Biochemist: How does a binder cover a surface where small hydrophobic patches sit among histidines, amides and acids, without burying polar groups unpaired? That is the problem at this site on a bacterial muconolactone isomerase domain-containing protein.

The target is: MQRETHAQSANPPTPTTKILAIGTLNPGVDPAAARAILPIEVRETVKLYLDGKIDQWYSLQGRPGVAFILNVTDAAAAHAMLEKLPLGQAHLMSFELTPLAPLNPLR

The starting nanobody is: EVQLLESGGGEVQPGGSLRLSCAASGFTFSESSMSWYRQAPGKQREWVSTILTNGLGFYAESVKGRFTISRDNAKNTLYLQMSSLRAEDTAVYYCAKFEYIYNDTTYRDRVRAYWGQGTLVTVKP

Computed backbone of the complex, before any changes:
């Protein structure tokens, strides 16, 4: 029987359970381009929601953009997923991702 | 290195047609969306049309129904078929490609743009 030799080892990092994605129009983008693509963008984001990739979705107040709470927990995979949406393919919207874990006292 | 070269501009009468081409190299053309922009004298550059990798095209309201964007992935060439041309369509037309520069430490994107030299379309009054 083999015993662990580092009784003082640090706790493993808390795993990511959600990703917050804030999407805004890129600098210098013509808003007409984003507006023209938006109807198909909405359909594609609905598909991600129904497939369980997007948990929650919101419009930003006071400025153009979106906020998603994603069930995807790998940041590179989340970025690739969002980049495939029509606004991402057209390079009109960029996302900032923030990995999240449950609030520490509530674990 | 990314290179974009537009051609097909010229002078045309109102109601006429032109077909613009953009020869692309230095990237995997079939995996990139492509766009046309234009800039009239004294005005800001404005979006005209975008085609996604699946061939779906989008248009500014001012050109919808008159312009058609298309691509030939075998020839690495983007096209803009323009018809029913009007004086307000007079501009230098640019082919554009964009790419994300993703920072995997900050989880943020920046966008780099590539532009061709442009091709002049003049619609006579």
């Amino acid at each position: 029987m083999q015993r662990e030799t580092h009784a003082q080892s640090a706790n493993p990092p808390t795993p990511t359970t959600k990703i917050l994605a804030i999407g805004t129009l890129n600098p210098g983008v013509d808003p007409a381009a984003a507006r023209a693509i938006l109807p198909i963008e909405v359909r594609e984001t609905v598909k991600l929601y129904l497939d369980g990739k997007i948990d929650q979705w919101y419009s930003l107040q006071g400025r153009p953009g979106v906020a998603f709470i994603l069930n995807v927990t790998d940041a590179a995979a989340a970025h690739a997923m969002l980049e495939k949406l029509p606004l991402g393919q057209a390079h009109l919207m960029s996302f900032e991702l923030t990995p999240l874990a449950p609030l520490n006292p509530l674990r | 290195e990314v290179q974009l070269l537009e051609s097909g501009g010229g002078e045309v009468q109102p109601g006429g047609s032109l077909r613009l081409s953009c020869a692309a190299s230095g990237f995997t053309f079939s995996e990139s969306s492509m766009s046309w922009y234009r800039q009239a004298p004294g005005k800001q550059r404005e979006w005209v049309s975008t085609i996604l990798t699946n061939g779906l095209g989008f248009y500014a309201e001012s050109v919808k129904g008159r312009f058609t964007i298309s691509r030939d992935n075998a020839k690495n060439t983007l096209y803009l078929q323009m018809s029913s041309l009007r004086a307000e369509d007079t501009a230098v037309y640019y082919c554009a490609k964009f790419e994300y520069i993703y920072n995997d430490t900050t989880y943020r994107d920046r966008v780099r743009a590539y532009w061709g030299q442009g091709t002049l379309v003049t619609v006579k009054p």

Structural biologist: Every structure and outcome here is computed, and none is measured. Numbering runs sequentially along each chain, with no antibody scheme. The binder's framework Trp47 rests against the target around Asp30 and Ala33. CDR2 meets target Ile37, Ile40, Pro86 and Gln89, while CDR3 spreads over target His79, His91 and the strand around Glu96.

Biochemist: How would binding shift with Tyr107 to Phe, in the binder's CDR3?

Structural biologist: It is predicted to stay about the same. Either ring lies against target Ala75, Leu97 and Pro99, and the backbone hydrogen bond to Leu97 survives, so the hydroxyl seems dispensable. The starting design remains the current lead, and only improvements are carried forward.

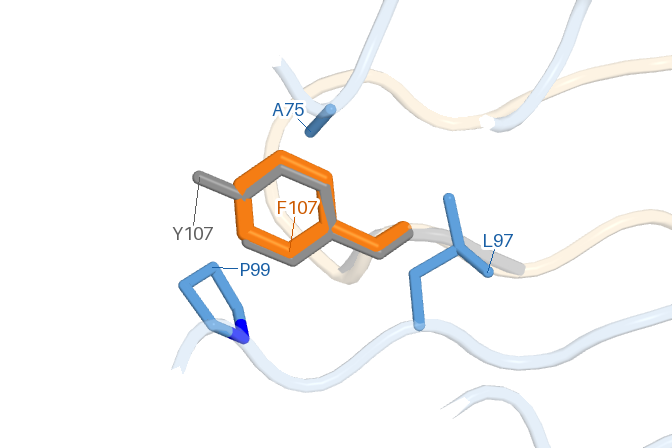
Tyr107 to Phe, with the old side chain gray, the new one orange, and target Ala75, Leu97 and Pro99 blue. In every panel, a dashed line is a polar contact in that particular model; only those that persist from model to model count as bonds in the text.

Biochemist: Does Ser33 to Asn in CDR1, with Arg108 to Lys in CDR3, raise, lower or preserve binding?

Structural biologist: It lowers predicted binding sharply. In the current lead, Ser33 hydrogen-bonds to the backbone of target Gln89, and Arg108 forms a salt bridge with target Glu96. The variant cannot be placed reliably on the target, and either edit could be responsible.

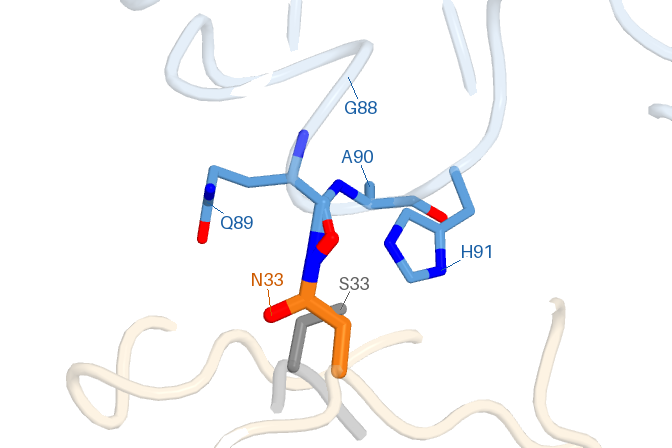
Ser33 to Asn beside target Gln89, Ala90 and His91.

Biochemist: Any benefit from Phe98 to Leu in CDR3?

Structural biologist: None, it is a predicted liability. Both residues touch target His91 and hydrogen-bond to it through their backbone, so the contacts don't explain the loss. Perhaps a flat ring suits the histidine better than a branched chain.

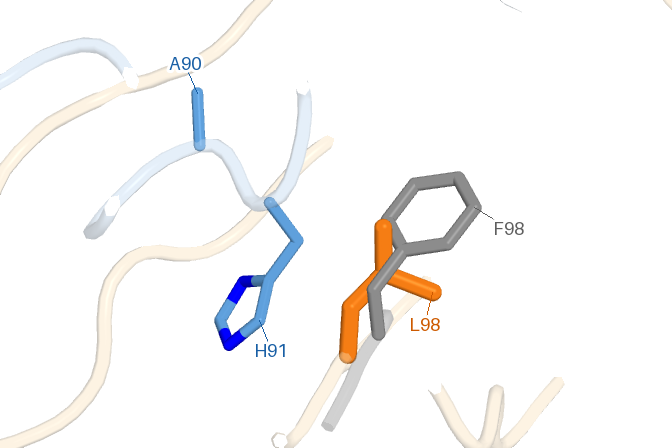
Phe98 to Leu near target Ala90 and His91.

Biochemist: Would the Ser33 to Met variant bind less well than the current lead?

Structural biologist: Yes, far less well in the prediction, with no dependable bound arrangement. Methionine lacks the hydroxyl that serine offers to the backbone of target Gln89, and it needs more room. Either difference could matter so close to the target's main chain.

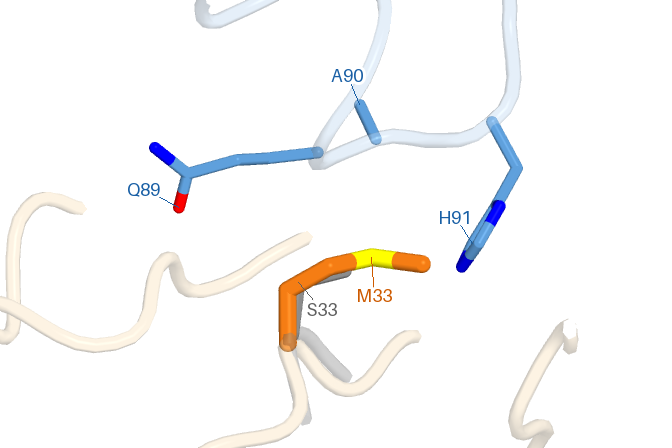
Ser33 to Met alongside target Gln89, Ala90 and His91.

Biochemist: What would you expect Leu52 to Trp, in CDR2, to do to binding, if anything?

Structural biologist: I would expect it to weaken binding greatly. Leucine fits against target Pro86 and Gln89, whereas the tryptophan variant has no trustworthy placement. My inference is that the indole is too bulky for that space.

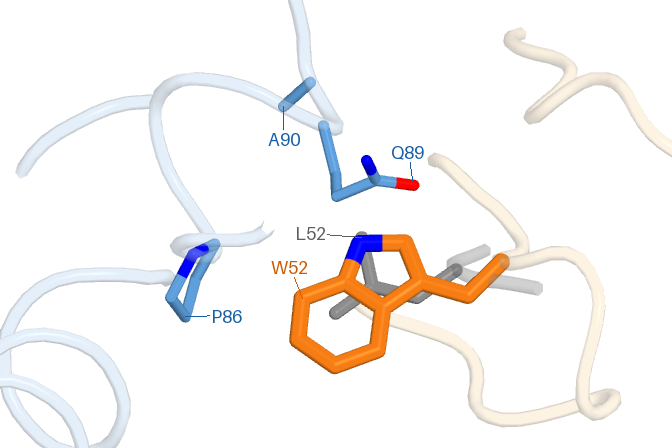
Leu52 to Trp with target Pro86, Gln89 and Ala90.

Biochemist: What is the expected effect of Leu56 to Arg in CDR2, together with Tyr100 to Thr in CDR3?

Structural biologist: They are expected to enhance binding, and both enter the current lead. Leu56 only grazes target Ile40, while arginine lies against it, despite approaching the like charge of target Arg43. Tyr100 reaches the backbone of target Gly88 and Met93; threonine trades those hydrogen bonds for ones to target His91. Binder Asp109 also gains hydrogen bonds to the backbone of target Phe95. This variant alone cannot divide the credit.

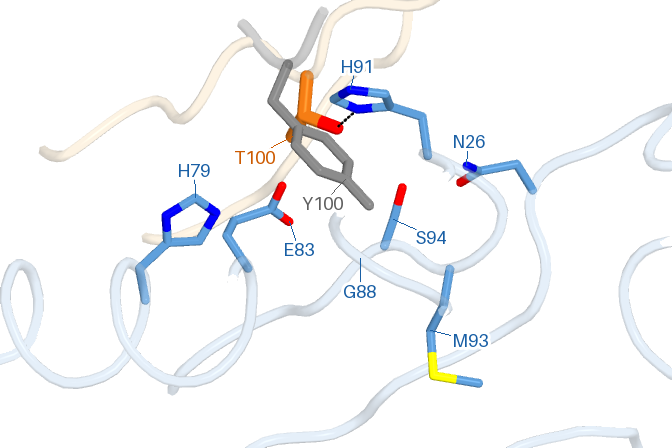
Tyr100 to Thr among target Glu83, Gly88, His91 and Met93.

Biochemist: How would binding shift with Arg56 back to Leu, plus Thr100 to Ile?

Structural biologist: It is predicted to weaken severely. The edits remove the arginine lying on target Ile40 and the hydroxyl bonded to target His91. No credible complex emerges, so I cannot describe new contacts or separate the two effects.

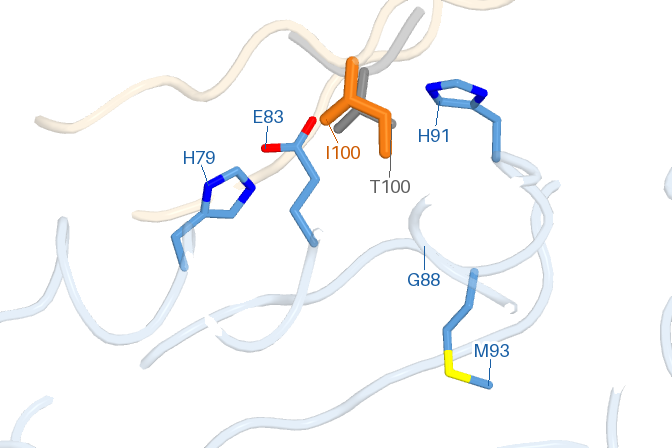
Thr100 to Ile near target Glu83, Gly88 and His91.

Biochemist: Does Val111 to Gln, in CDR3, raise, lower or preserve binding?

Structural biologist: It preserves predicted binding. Glutamine keeps valine's contact with target Asn26 and adds a hydrogen bond to target Ser94, but binder Asp109 loses its backbone pairing with target Phe95, and binder Leu52 leaves target Ala90. The changes may cancel, and Val111 stays.

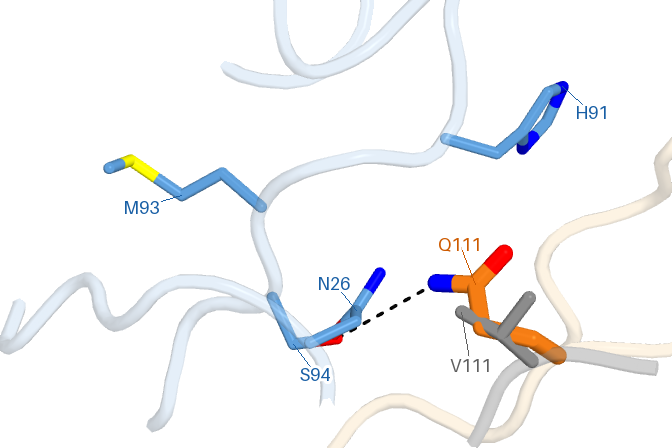
Val111 to Gln beside target Asn26 and Ser94.

Biochemist: Any benefit from Phe58 to Tyr in CDR2, combined with Asp109 to Ile in CDR3?

Structural biologist: None, the pair is a large predicted liability and leaves the binding geometry uncertain. Tyrosine adds a hydroxyl to a ring that sits on hydrophobic target Ile37 and Ile40. Isoleucine cannot make aspartate's side-chain hydrogen bond to target His79. Either could be costly.

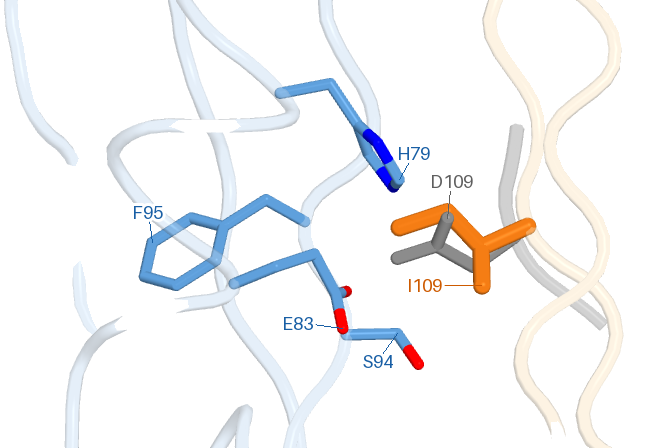
Asp109 to Ile with target His79, Glu83, Ser94 and Phe95.

Biochemist: Would Phe58 to Met alone bind less well than the current lead?

Structural biologist: Yes, much less well by prediction, with no convincing fit to the target. Methionine is hydrophobic too, so greasiness alone seems insufficient. Target Ile37 and Ile40 may need the broad, rigid face of the ring.

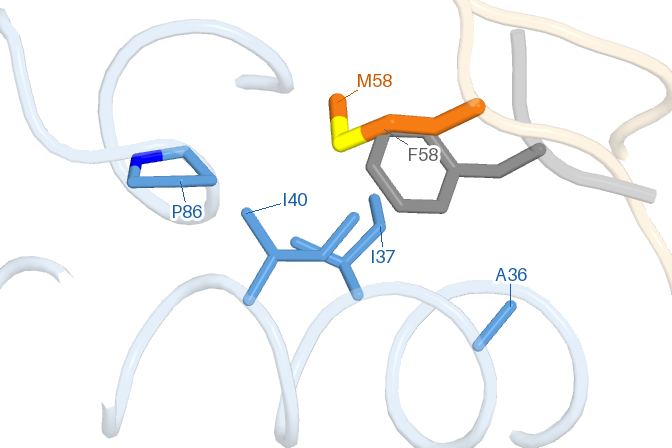
Phe58 to Met near target Ala36, Ile37, Ile40 and Pro86.

Biochemist: What, if anything, should Tyr102 to Ser in CDR3 do?

Structural biologist: Probably nothing to modelled binding. Tyrosine leans on target His79 and Leu97, while serine scarcely reaches His79. Binder Tyr107 picks up contacts with target Ala76 and His79, which may compensate, although its backbone bond to Leu97 goes. The current lead keeps Tyr102.

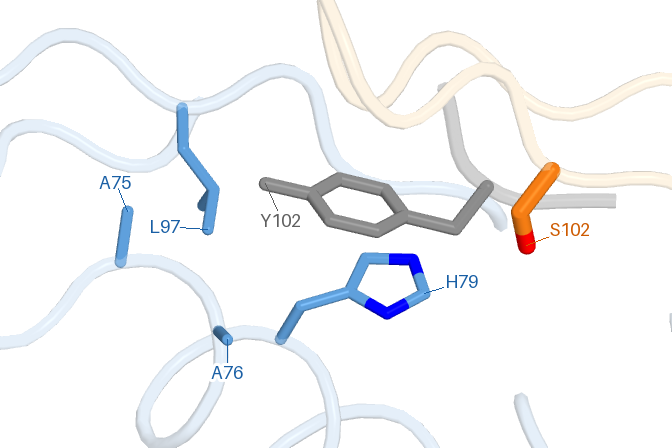
Tyr102 to Ser beside target Ala76, His79 and Leu97.

Biochemist: What is the expected effect of Thr100 back to Tyr, keeping Arg56?

Structural biologist: It is expected to diminish binding. Tyrosine touches more of the target and again bonds to the backbone of Gly88 and Met93 there. However, threonine's hydrogen bonds to target His91 disappear, as do those from binder Asp109 to target Phe95. This isolates a benefit from threonine, perhaps because a small polar residue lets the loop settle better.

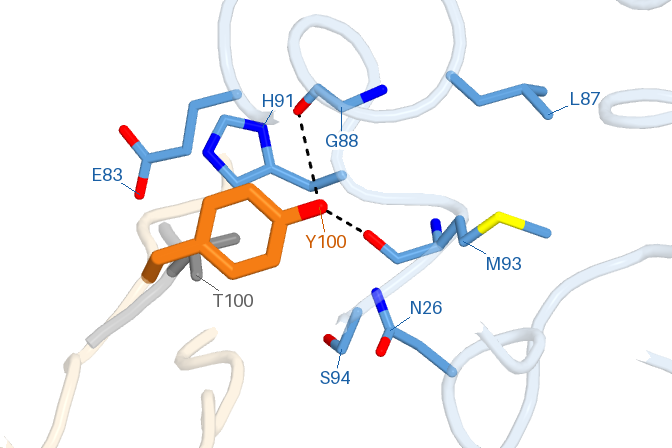
Thr100 to Tyr among target Glu83, Gly88, His91, Met93 and Ser94.

Biochemist: How would binding shift if the binder took on Asp109 to His?

Structural biologist: It is predicted to strengthen, and His109 joins the current lead. Aspartate bonds to target His79 and Phe95 but sits near the negative charge of target Glu83. Histidine instead hydrogen-bonds to target Asn26, still touching Ser94. Binder Tyr102 gains a hydrogen bond to Glu83, and backbone pairing with target Leu97 passes from binder Tyr107 to Thr106. Relief of charge repulsion plausibly helps, along with these new bonds.

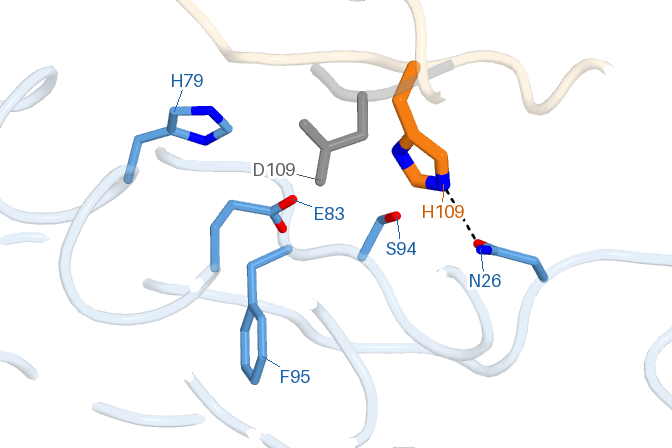
Asp109 to His with target Asn26, His79, Glu83 and Ser94.

Biochemist: Does Thr100 to Ile, now by itself, raise, lower or preserve binding?

Structural biologist: It lowers predicted binding greatly. Isoleucine still touches target His91 but loses threonine's hydrogen bond to it. Both side chains branch at the beta carbon, which points to the missing hydroxyl or the extra bulk as the cause.

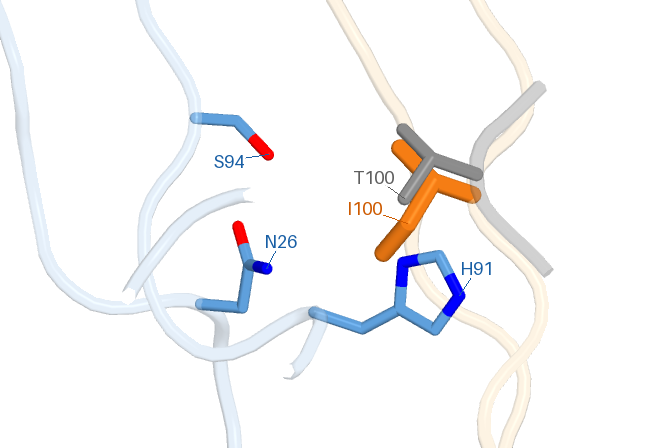
Thr100 to Ile beside target Asn26, His91 and Ser94.

Biochemist: Any benefit from Phe58 to Asp?

Structural biologist: None, it is a severe predicted liability, and the variant has no reliable docking position. The ring covering target Ile37 and Ile40 is gone, and a carboxylate would presumably pay heavily for shedding water against those side chains.

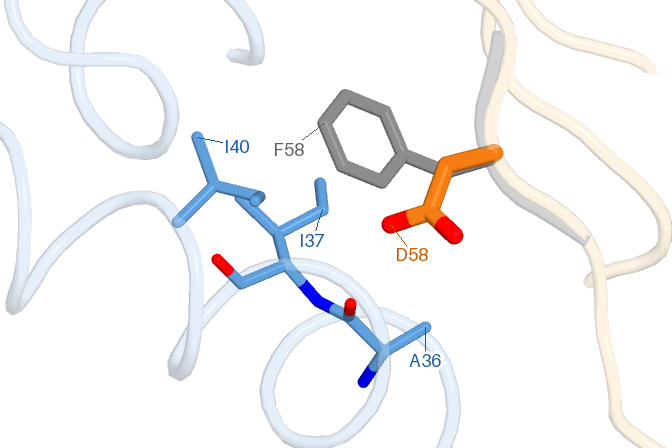
Phe58 to Asp, laid onto the earlier design's pose, with target Ala36, Ile37 and Ile40.

Biochemist: Would the His109 to Tyr variant bind less well than the current lead?

Structural biologist: Yes, it is computed to bind far less well. Tyrosine bonds to target His79 and the backbone of Phe95, but gives up histidine's bond to target Asn26. The links from binder Tyr102 to target Glu83 and binder Thr106 to target Leu97 also vanish. The larger ring may gain its own contacts at its neighbors' expense.

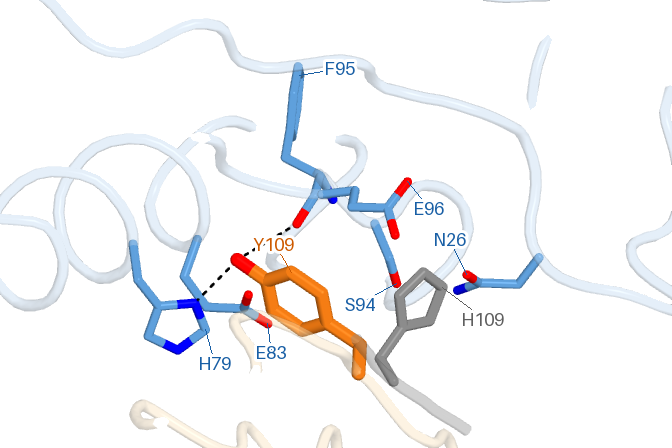
His109 to Tyr among target Asn26, His79, Ser94 and Phe95.

Biochemist: What would you expect from Thr106 to Arg in CDR3?

Structural biologist: Stronger predicted binding, so Arg106 enters the current lead. Both residues make the same backbone hydrogen bond with target Leu97, leaving the gain unexplained by contacts. Longer-range attraction to target Glu96 is conceivable, but Arg106 shows no salt bridge.

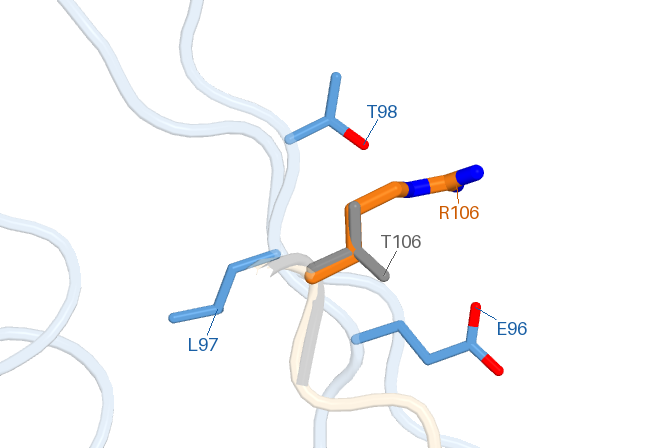
Thr106 to Arg alongside target Glu96, Leu97 and Thr98.

Biochemist: What is the expected effect of Asp104 to Ser in CDR3?

Structural biologist: It is expected to diminish binding. Neither residue holds a lasting contact with the target, yet binder Tyr102 loses target Ser94, and binder Arg106 loses its pairing with target Leu97. New contacts from binder His109 to target Phe95 and Glu96 apparently don't compensate. Aspartate may help shape the loop, and it stays.

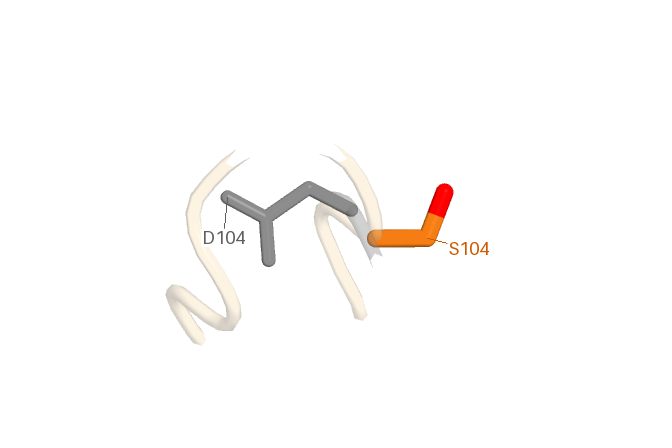
Asp104 to Ser, with no target residue close enough to be drawn.

Biochemist: Which design comes out best overall?

Structural biologist: The one carrying Leu56 to Arg, Tyr100 to Thr, Thr106 to Arg and Asp109 to His. It is predicted to bind far better than the starting design, with a confidently modelled interface.

Its sequence is: EVQLLESGGGEVQPGGSLRLSCAASGFTFSESSMSWYRQAPGKQREWVSTILTNGRGFYAESVKGRFTISRDNAKNTLYLQMSSLRAEDTAVYYCAKFETIYNDTRYRHRVRAYWGQGTLVTVKP

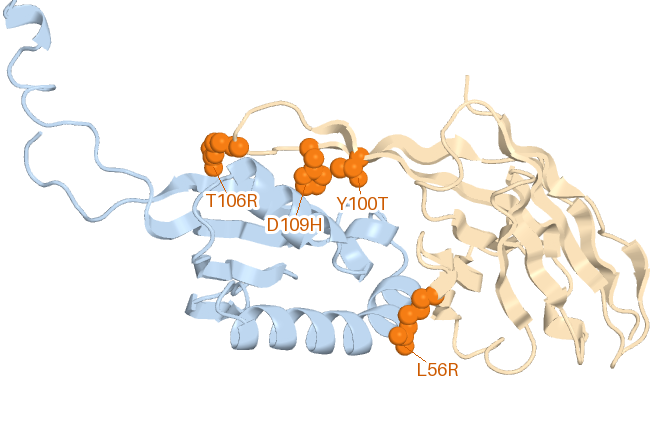
The whole final complex, with the target pale blue, the binder pale orange and side chains that differ from the start as orange spheres.

Biochemist: So what does this target want from a binder?

Structural biologist: The predictions favor closely fitted hydrophobic residues in CDR2, with Phe58 on target Ile37 and Ile40, and Leu52 on target Pro86, Gln89 and Ala90. In CDR1 they favor small, polar Ser33 at the backbone of Gln89. Binder Trp47, Thr53, Arg56 and Arg108 also make contacts, though no variant isolates their worth.

In CDR3, they favor aromatic Phe98 and the small, hydroxyl-bearing Thr100 against target His91, and His109 hydrogen-bonded to target Asn26. Arg106 and Asp104 are preferred for less evident reasons, while binder positions 102, 107 and 111 each tolerate the one substitution tried.

They argue against extra bulk at binder positions 33 and 52, losing the ring at 58 or 98, isoleucine or tyrosine at 100, and aspartate or tyrosine at 109. A side chain that touches more of this target can still lower predicted binding, so judge each edit by what happens to the whole loop.